# Reading a nanobody interface on a YafQ family toxin

The starting design is a 113-residue nanobody that lies across a helical face of its target, a type II toxin-antitoxin system YafQ family toxin from Bacteroidales. Nothing here was measured: every structure and every effect on binding comes from a computational prediction.

Target sequence: MKEIRKTSQFKKDYKRFKNDKEFIATLMGIVKLLAEGNQIPEEYNPHPLKGNWKNFMECHVENDTLLIWFDKENDRIELVRLGSHSELFGKGRKR

Starting nanobody: QVQLQESGGGLVQPGGSLRLSCAASGTIVSSGVFGWYRQAPGKERELVASILSESFIQYAESVEGRFTISRDNVKNTLYLQMNSLKPEDTAMYYCRDFVRRSWGQGTQVTVSS

Co-folded model of the target and the binder:
Amino acid sequence: MKEIRKTSQFKKDYKRFKNDKEFIATLMGIVKLLAEGNQIPEEYNPHPLKGNWKNFMECHVENDTLLIWFDKENDRIELVRLGSHSELFGKGRKR
Amino acid sequence: QVQLQESGGGLVQPGGSLRLSCAASGTIVSSGVFGWYRQAPGKERELVASILSESFIQYAESVEGRFTISRDNVKNTLYLQMNSLKPEDTAMYYCRDFVRRSWGQGTQVTVSS
């Protein structure tokens, strides 16, 4: 199983979701798949990011809420961001 | 293909107990997040409990202390032990695989004197 690390910004992003039990159940299920090295189902649209975010991965947890992570060396996953497209990318970026 | 089949519902008096079961196929109960929802007539479906592991379990406030979610990884089955049942627990209860976004057909629980 890969080690899960969380950035300071991810921890801040996470706080507003922590009382949404349904969202947390889905998110933790996806994080468990990442830790196990298993595929995330295609309906979450897991894919690599481009441009300034190259080498980062994203998926759509629910609706317009994204999880961004980085698959580090030595069997580590770093959870980087959690939020809407506009929160994470702002105007002018569509990922 | 994910299939979830609930059983164990029925009629029970207030204060009584029931244990619901959810037999799973096409998915592995120990490798995801699973839970129970309920829907009373005229109300929205609500989360009752979810389990990722024995250390990560969530309950609705209305059932905490009375209901216990568990799983049997050998039988690939999810359980909900319901104690101290109240009339307001009357609902159709559904099993869910959160990651696969799959639902069971439901089992009716009716609590009345």
């Amino acid at each position: 199983m890969k080690e899960i690390r969380k950035t300071s910004q991810f921890k801040k992003d996470y706080k507003r979701f922590k009382n949404d039990k349904e969202f947390i159940a889905t998110l933790m299920g996806i994080v468990k798949l990442l830790a196990e090295g298993n595929q995330i189902p295609e309906e979450y649209n897991p894919h690599p990011l481009k441009g300034n975010w190259k080498n980062f991965m994203e998926c759509h947890v629910e609706n317009d809420t994204l999880l961004i992570w980085f698959d580090k060396e030595n069997d580590r996953i770093e959870l980087v961001r959690l939020g809407s497209h506009s929160e994470l990318f702002g105007k002018g970026r569509k990922r | 293909q994910v299939q979830l089949q609930e059983s164990g519902g029925g009629l029970v008096q207030p204060g009584g107990s029931l244990r619901l079961s959810c037999a799973a196929s096409g998915t592995i109960v120990s490798s995801g997040v699973f839970g129970w929802y309920r829907q009373a007539p005229g109300k929205e479906r609500e989360l009752v409990a979810s389990i990722l592991s024995e250390s990560f379990i969530q309950y609705a406030e209305s059932v905490e202390g009375r209901f216990t979610i568990s799983r049997d990884n050998v039988k690939n089955t999810l359980y909900l032990q319901m104690n101290s049942l109240k009339p307001e627990d009357t609902a159709m209860y559904y099993c869910r695989d959160f990651v696969r976004r799959s639902w069971g057909q439901g089992t009716q629980v009716t609590v009345s004197s």

Residues are numbered sequentially along each chain, not by an antibody scheme. The nanobody's framework residues Y37 and L47 and its CDR2 residue Q58 gather around target K21 and E22. Further along that helix, binder V33 and F98 rest on target A25, while S30, L52 and R71 lie by target K32. CDR3 residues 98 to 101 also run past target P41 and Y44 to the backbone of V61.

All edits are in the nanobody. Each variant is made from, and compared with, the best design so far, called the template.

## The binding loops along the helix

Q: S31A removes the hydroxyl from a CDR1 serine that only grazes target K32 and E36. Might this variant be expected to bind the target more poorly?

A: No; binding should be similar, and the template stays. Alanine brushes the same two residues, which suggests that the hydroxyl contributes little.

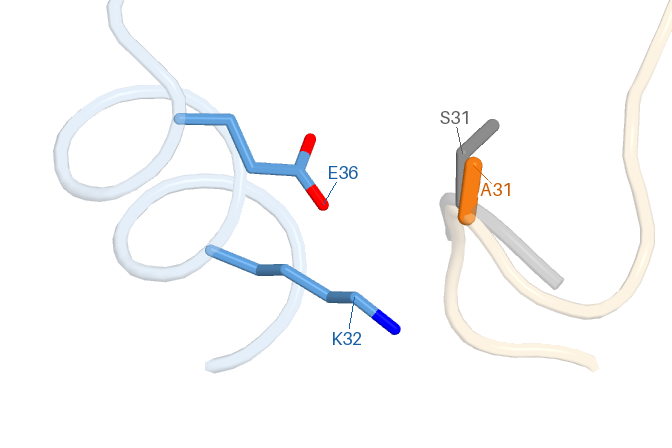
S31A beside target K32 and E36, with the old side chain in gray, the new one in orange and target residues in blue. In every panel, a dashed line is a polar contact in that particular model; the text goes by what most predictions agree on, which may be fewer bonds.

Q: G32K replaces a CDR1 glycine lightly touching target K32. R101N replaces a CDR3 arginine that lies against target Y44 and hydrogen-bonds to both Y44 and the V61 backbone. Is this variant predicted to hold onto the target as well as before?

A: No, it should hold on far less well, and it is dropped. The model cannot place it reliably. The new lysine may be repelled by target K32, and asparagine may be too short to make arginine's bonds, but the two effects cannot be separated.

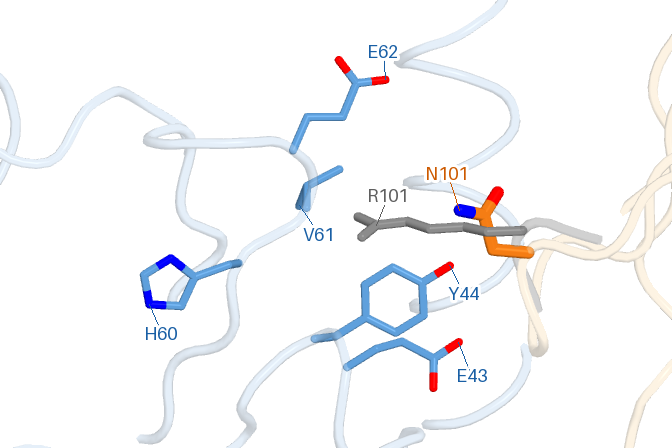
R101N with target E43, Y44, H60, V61 and E62.

Q: V33F enlarges the CDR1 valine resting on target A25, and L52G removes the CDR2 leucine side chain lying along target K32. Does this variant represent an improvement in predicted binding?

A: No, a regression, so the template stays. F33 reaches target M28 as well as A25, while G52 makes no lasting contact. Binder S31 gains a hydrogen bond to target E36, and F98 meets target E22. These additions may not repay the lost leucine, or the ring may be too bulky.

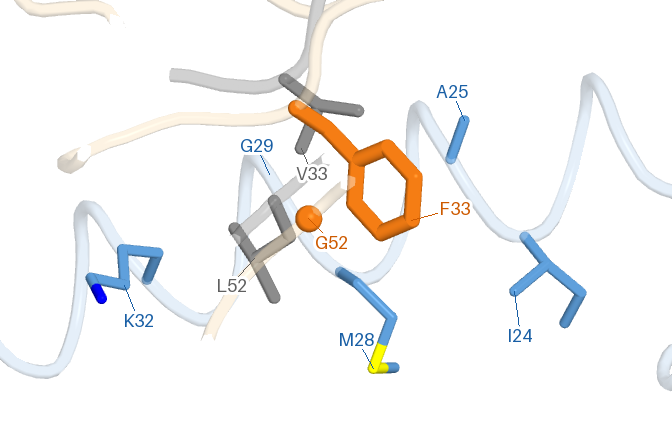
V33F and L52G with target I24, A25, M28, G29 and K32.

## CDR3 near target P41 and Y44

Q: CDR3 residue V99 nestles against target G29 and P41, and its backbone hydrogen-bonds to target Y44. True or false: relative to the template, V99R is predicted to favor binding.

A: False; it should strongly disfavor binding and is not kept. The nanobody adopts a different pose, with R99 against target E43 and Y44. A long, charged side chain probably cannot fit the small nonpolar site that valine fills.

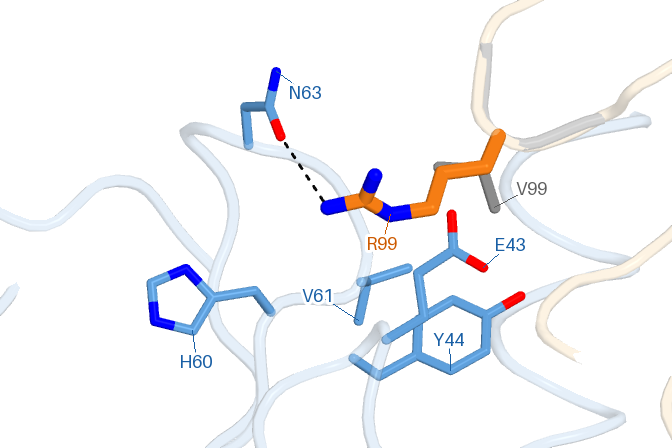
V99R with target E43, Y44, H60, V61 and N63, the old binder laid onto the new pose.

Q: V99N puts a polar side chain of roughly valine's size at that same spot by target G29 and P41. Might this variant be expected to bind more poorly?

A: Yes, much poorer binding is expected, and valine stays. N99 touches target G29 and L33 but loses P41 and the backbone bond to Y44. Binder R101 loses its hydrogen bonds to target Y44 and V61, though it now meets E43, and binder Q58 meets target I24. Similar size is apparently not enough; the site seems to need a nonpolar group to hold CDR3 in place.

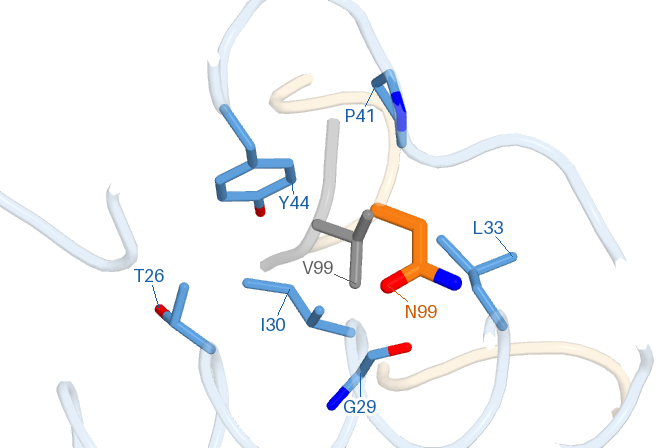
V99N with target T26, G29, I30, L33, P41 and Y44.

## CDR1 near target K32 and E36

Q: S31T adds a methyl group to the serine skimming target K32 and E36, and V33F puts a ring in place of the valine on target A25. In the model, does this variant still hold on as well as before?

A: No, it holds on far less well and is discarded. No dependable pose emerges. Both variants containing V33F fare worse, hinting at crowding against the helix, but each carries a second edit that could be responsible.

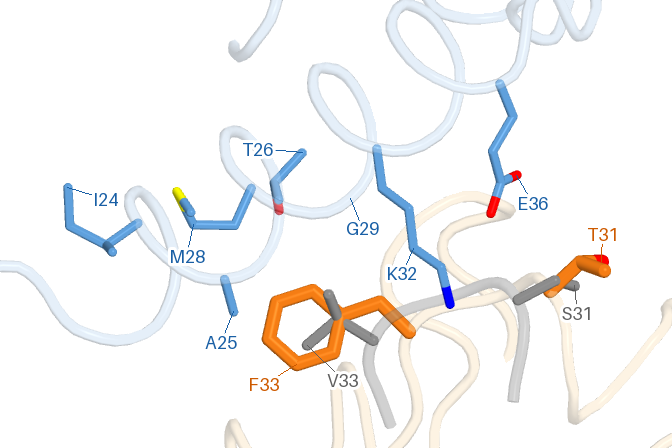
V33F and S31T with target I24, A25, T26, M28, G29, K32 and E36.

Q: S31F places a ring where serine grazes target K32 and E36. S53D adds a negative charge at a CDR2 position with no regular target contact. Does this variant improve predicted binding?

A: Yes, an improvement, and it becomes the template. F31 lies against target E36, D53 just reaches target K32, and binder V33 now also meets target M28. Attraction between the aspartate and the lysine is a plausible contributor, but neither edit can be credited alone.

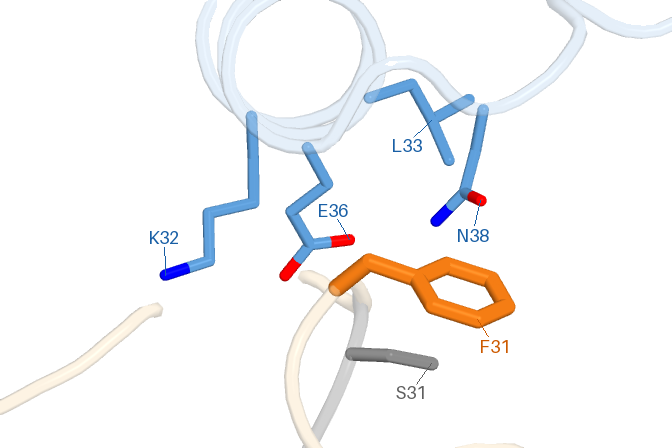
S31F with target K32, L33, E36 and N38.

Q: In this template, CDR1 residue S30 hydrogen-bonds to target E36. True or false: S30P is predicted to favor binding.

A: False; binding should be about unchanged, so serine stays. Proline has no hydrogen-bond donor and makes no persistent contact, and binder R101 also loses its hydrogen bond to target Y44. Neither bond seems essential on its own.

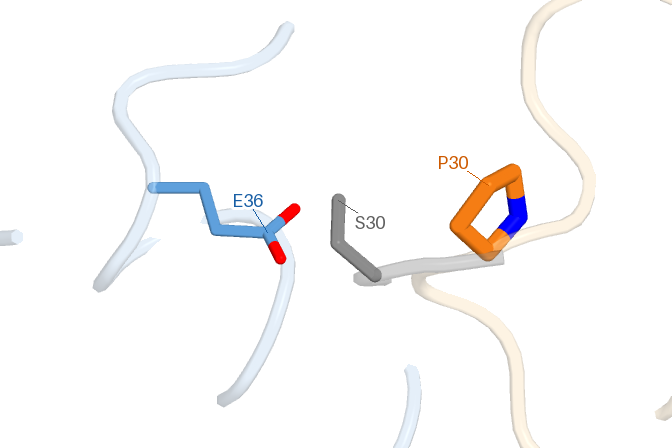
S30P beside target E36.

Q: S30T keeps a hydroxyl at the position bonded to target E36 and adds a methyl group. Might this variant be expected to bind more poorly?

A: No; binding should be similar, and the template is unchanged. Despite its hydroxyl, threonine does not stay in touch with the target. As with proline, losing the bond costs little, perhaps because water can satisfy these groups equally well.

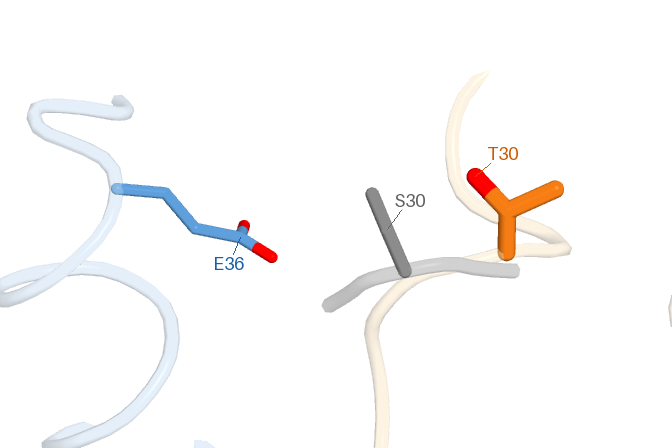
S30T beside target E36.

Q: F31G removes the CDR1 ring lying against target E36. Is this variant predicted to hold on as well as before?

A: Yes, and even better; it becomes the template. G31 only brushes target K32, so new contacts do not explain the gain. Glycine may let the loop settle more comfortably, and a nonpolar ring is an indifferent partner for a glutamate. The result also hints that S53D mattered in the earlier pair.

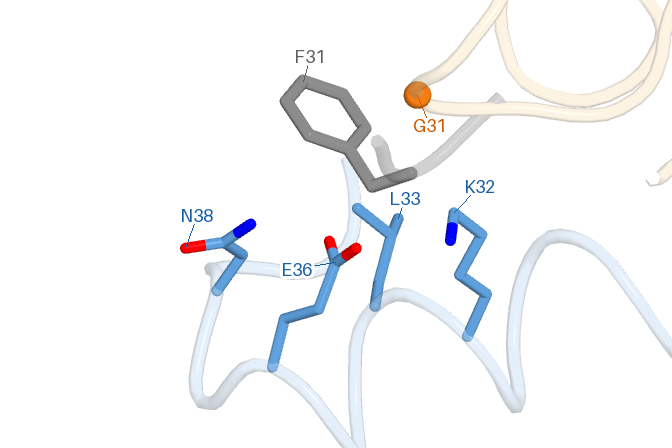
F31G with target K32, L33, E36 and N38.

## CDR2 and CDR3 against the helix

Q: S50P replaces a CDR2 serine just touching target A25. V99Y enlarges the CDR3 valine that sits on target G29 and P41 and bonds to Y44 through its backbone. Does this variant improve predicted binding?

A: No, a large regression, and both edits are dropped. The model finds no trustworthy pose. Tyrosine may overfill the site, in keeping with the other replacements of V99, but proline could also distort the strand at the base of CDR2.

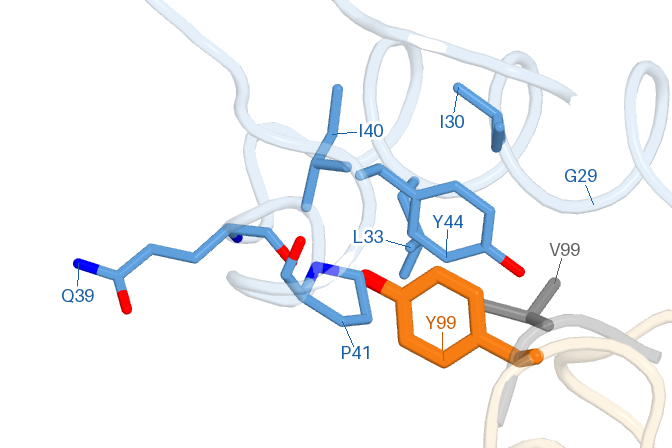
V99Y with target G29, I30, L33, Q39, I40, P41 and Y44, the variant laid onto the earlier design's pose.

Q: Y59A removes a CDR2 ring from a residue in faint contact with target K21. True or false: this edit is predicted to favor binding.

A: False; binding should be largely unaffected, and tyrosine stays. Alanine keeps the same faint contact, so the ring probably lies outside the working interface.

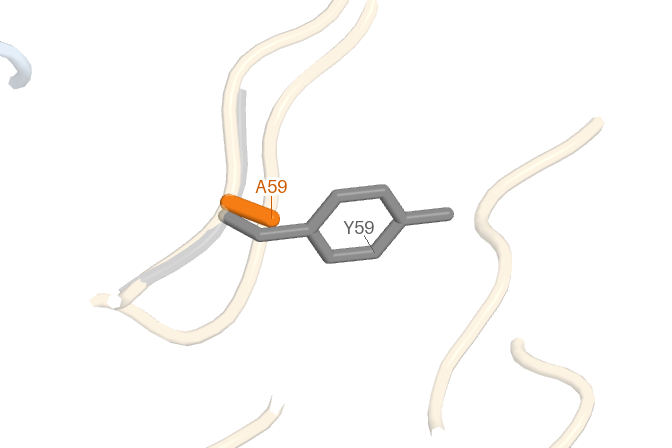
Y59A, with no target residue close enough to be drawn.

Q: S50R puts a long, positive side chain where CDR2 serine grazes target A25. Might this variant be expected to bind more poorly?

A: Yes, far poorer binding is expected, so it is rejected. No convincing pose is found. Although target E22 offers an opposite charge nearby, there is probably too little room for arginine, and target K21 may repel it.

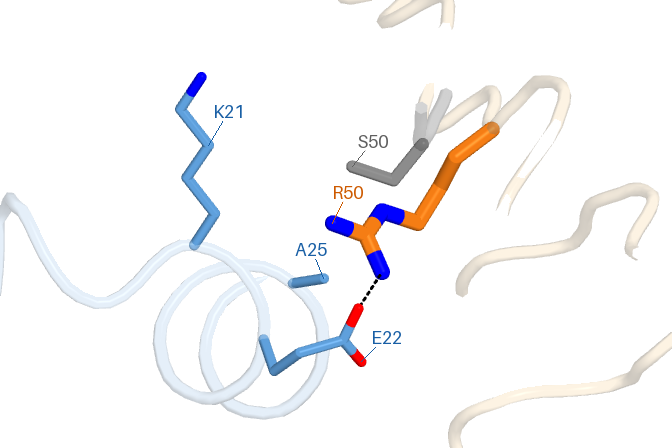
S50R with target K21, E22 and A25.

Q: F56I swaps the CDR2 ring covering target I24 and M28 for a smaller, branched side chain. In the model, does this variant hold on as well as before?

A: Yes, about as well, and the template stays. I56 keeps only a light touch on M28, and binder Q58 loses its bond to the target K21 backbone. Meanwhile binder L52 picks up target I24, and binder V33 reaches target G29 and K32, which may offset those losses.

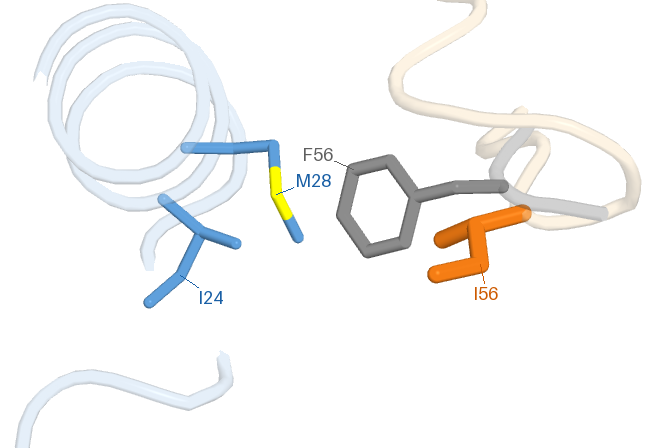
F56I with target I24 and M28.

## The helix face around target A25

Q: V33S exchanges the CDR1 valine resting on target A25 and M28 for a smaller, polar residue. Does this variant improve predicted binding?

A: Yes, an improvement, and it becomes the template. S33 hydrogen-bonds to the backbone of target A25. Binder S30 regains a backbone bond to target K32, although binder R71 again comes near that like charge. A small side chain that can bond to the helix backbone seems to suit this close approach.

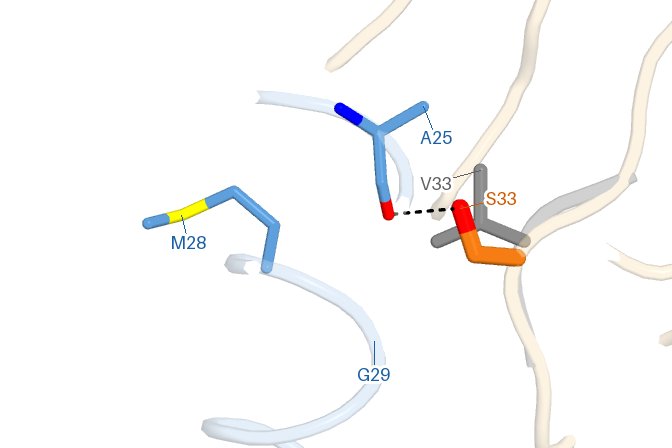
V33S with target A25, M28 and G29.

Q: CDR1 residue S30 now hydrogen-bonds to target K32 through its backbone. True or false: on this template, S30T is predicted to favor binding.

A: False; binding should be much the same, so serine stays. T30 keeps the bond, as might be expected when a contact does not use the side chain.

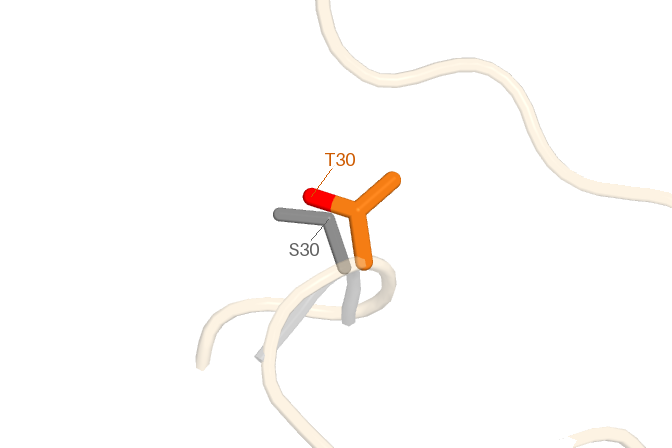
S30T, with no target residue close enough to be drawn.

Q: S50M puts a flexible, nonpolar side chain in place of the CDR2 serine skimming target A25. Might this variant be expected to bind more poorly?

A: Yes, poorer binding is expected, and it is not kept. M50 leans on target K21. Binder S33 bonds to the target G29 backbone, L52 meets target A25, and R96 forms a salt bridge with target E22. However, binder S30 and L52 lose their hold on target K32, and L47 loses target E22. As with arginine, extra bulk seems to push the nanobody out of its preferred fit.

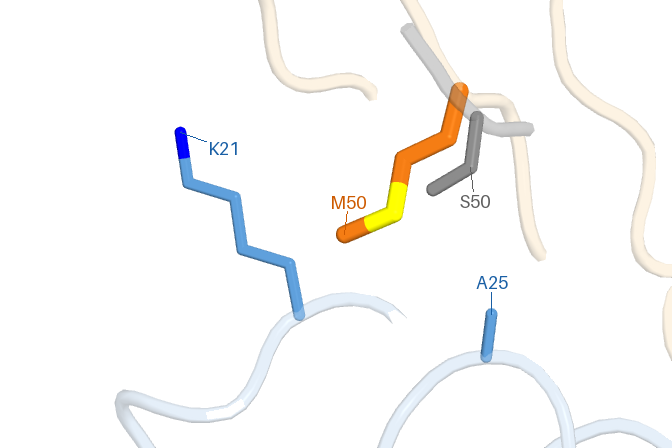
S50M with target K21 and A25.

## The whole interface

The best design carries S31G, V33S and S53D. It is predicted to bind far better than the starting nanobody, and its interface is modelled with confidence.

Final nanobody: QVQLQESGGGLVQPGGSLRLSCAASGTIVSGGSFGWYRQAPGKERELVASILDESFIQYAESVEGRFTISRDNVKNTLYLQMNSLKPEDTAMYYCRDFVRRSWGQGTQVTVSS

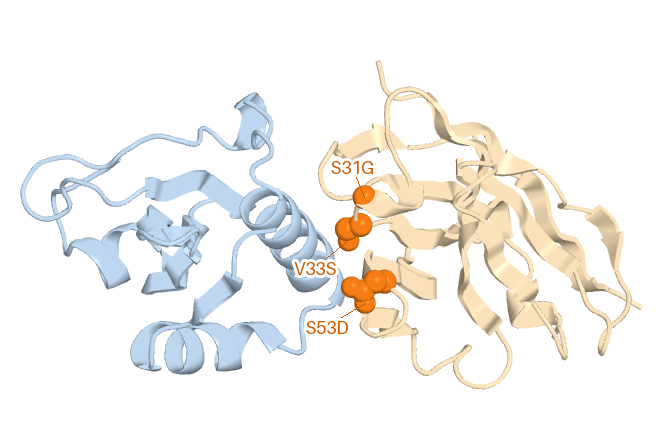
The final complex, with the target in pale blue, the binder in pale orange and side chains that differ from the start as orange spheres.

The predictions favor a binder that fits closely along the target helix from K21 to K32 while CDR3 grips P41 and Y44. Binder position 99 needs a compact nonpolar side chain, valine being the best tried. F98 and V99 supply backbone bonds to target Y44, and R101 reaches the target V61 backbone. Binder Y37, L47 and Q58 hold target K21 and E22, though they are never edited, while L52 and F56 provide nonpolar cover around target M28.

Small residues are favored where the binder comes close to the helix: serine at 50, a hydrogen-bonding serine at 33, and glycine over phenylalanine at 31. Aspartate at 53 may help near target K32, but is never tested alone. Positions 30, 56 and 59 tolerate the replacements tried. The predictions argue against long side chains at 50, polar or charged ones at 99 and, less certainly, rings at 33 or 99.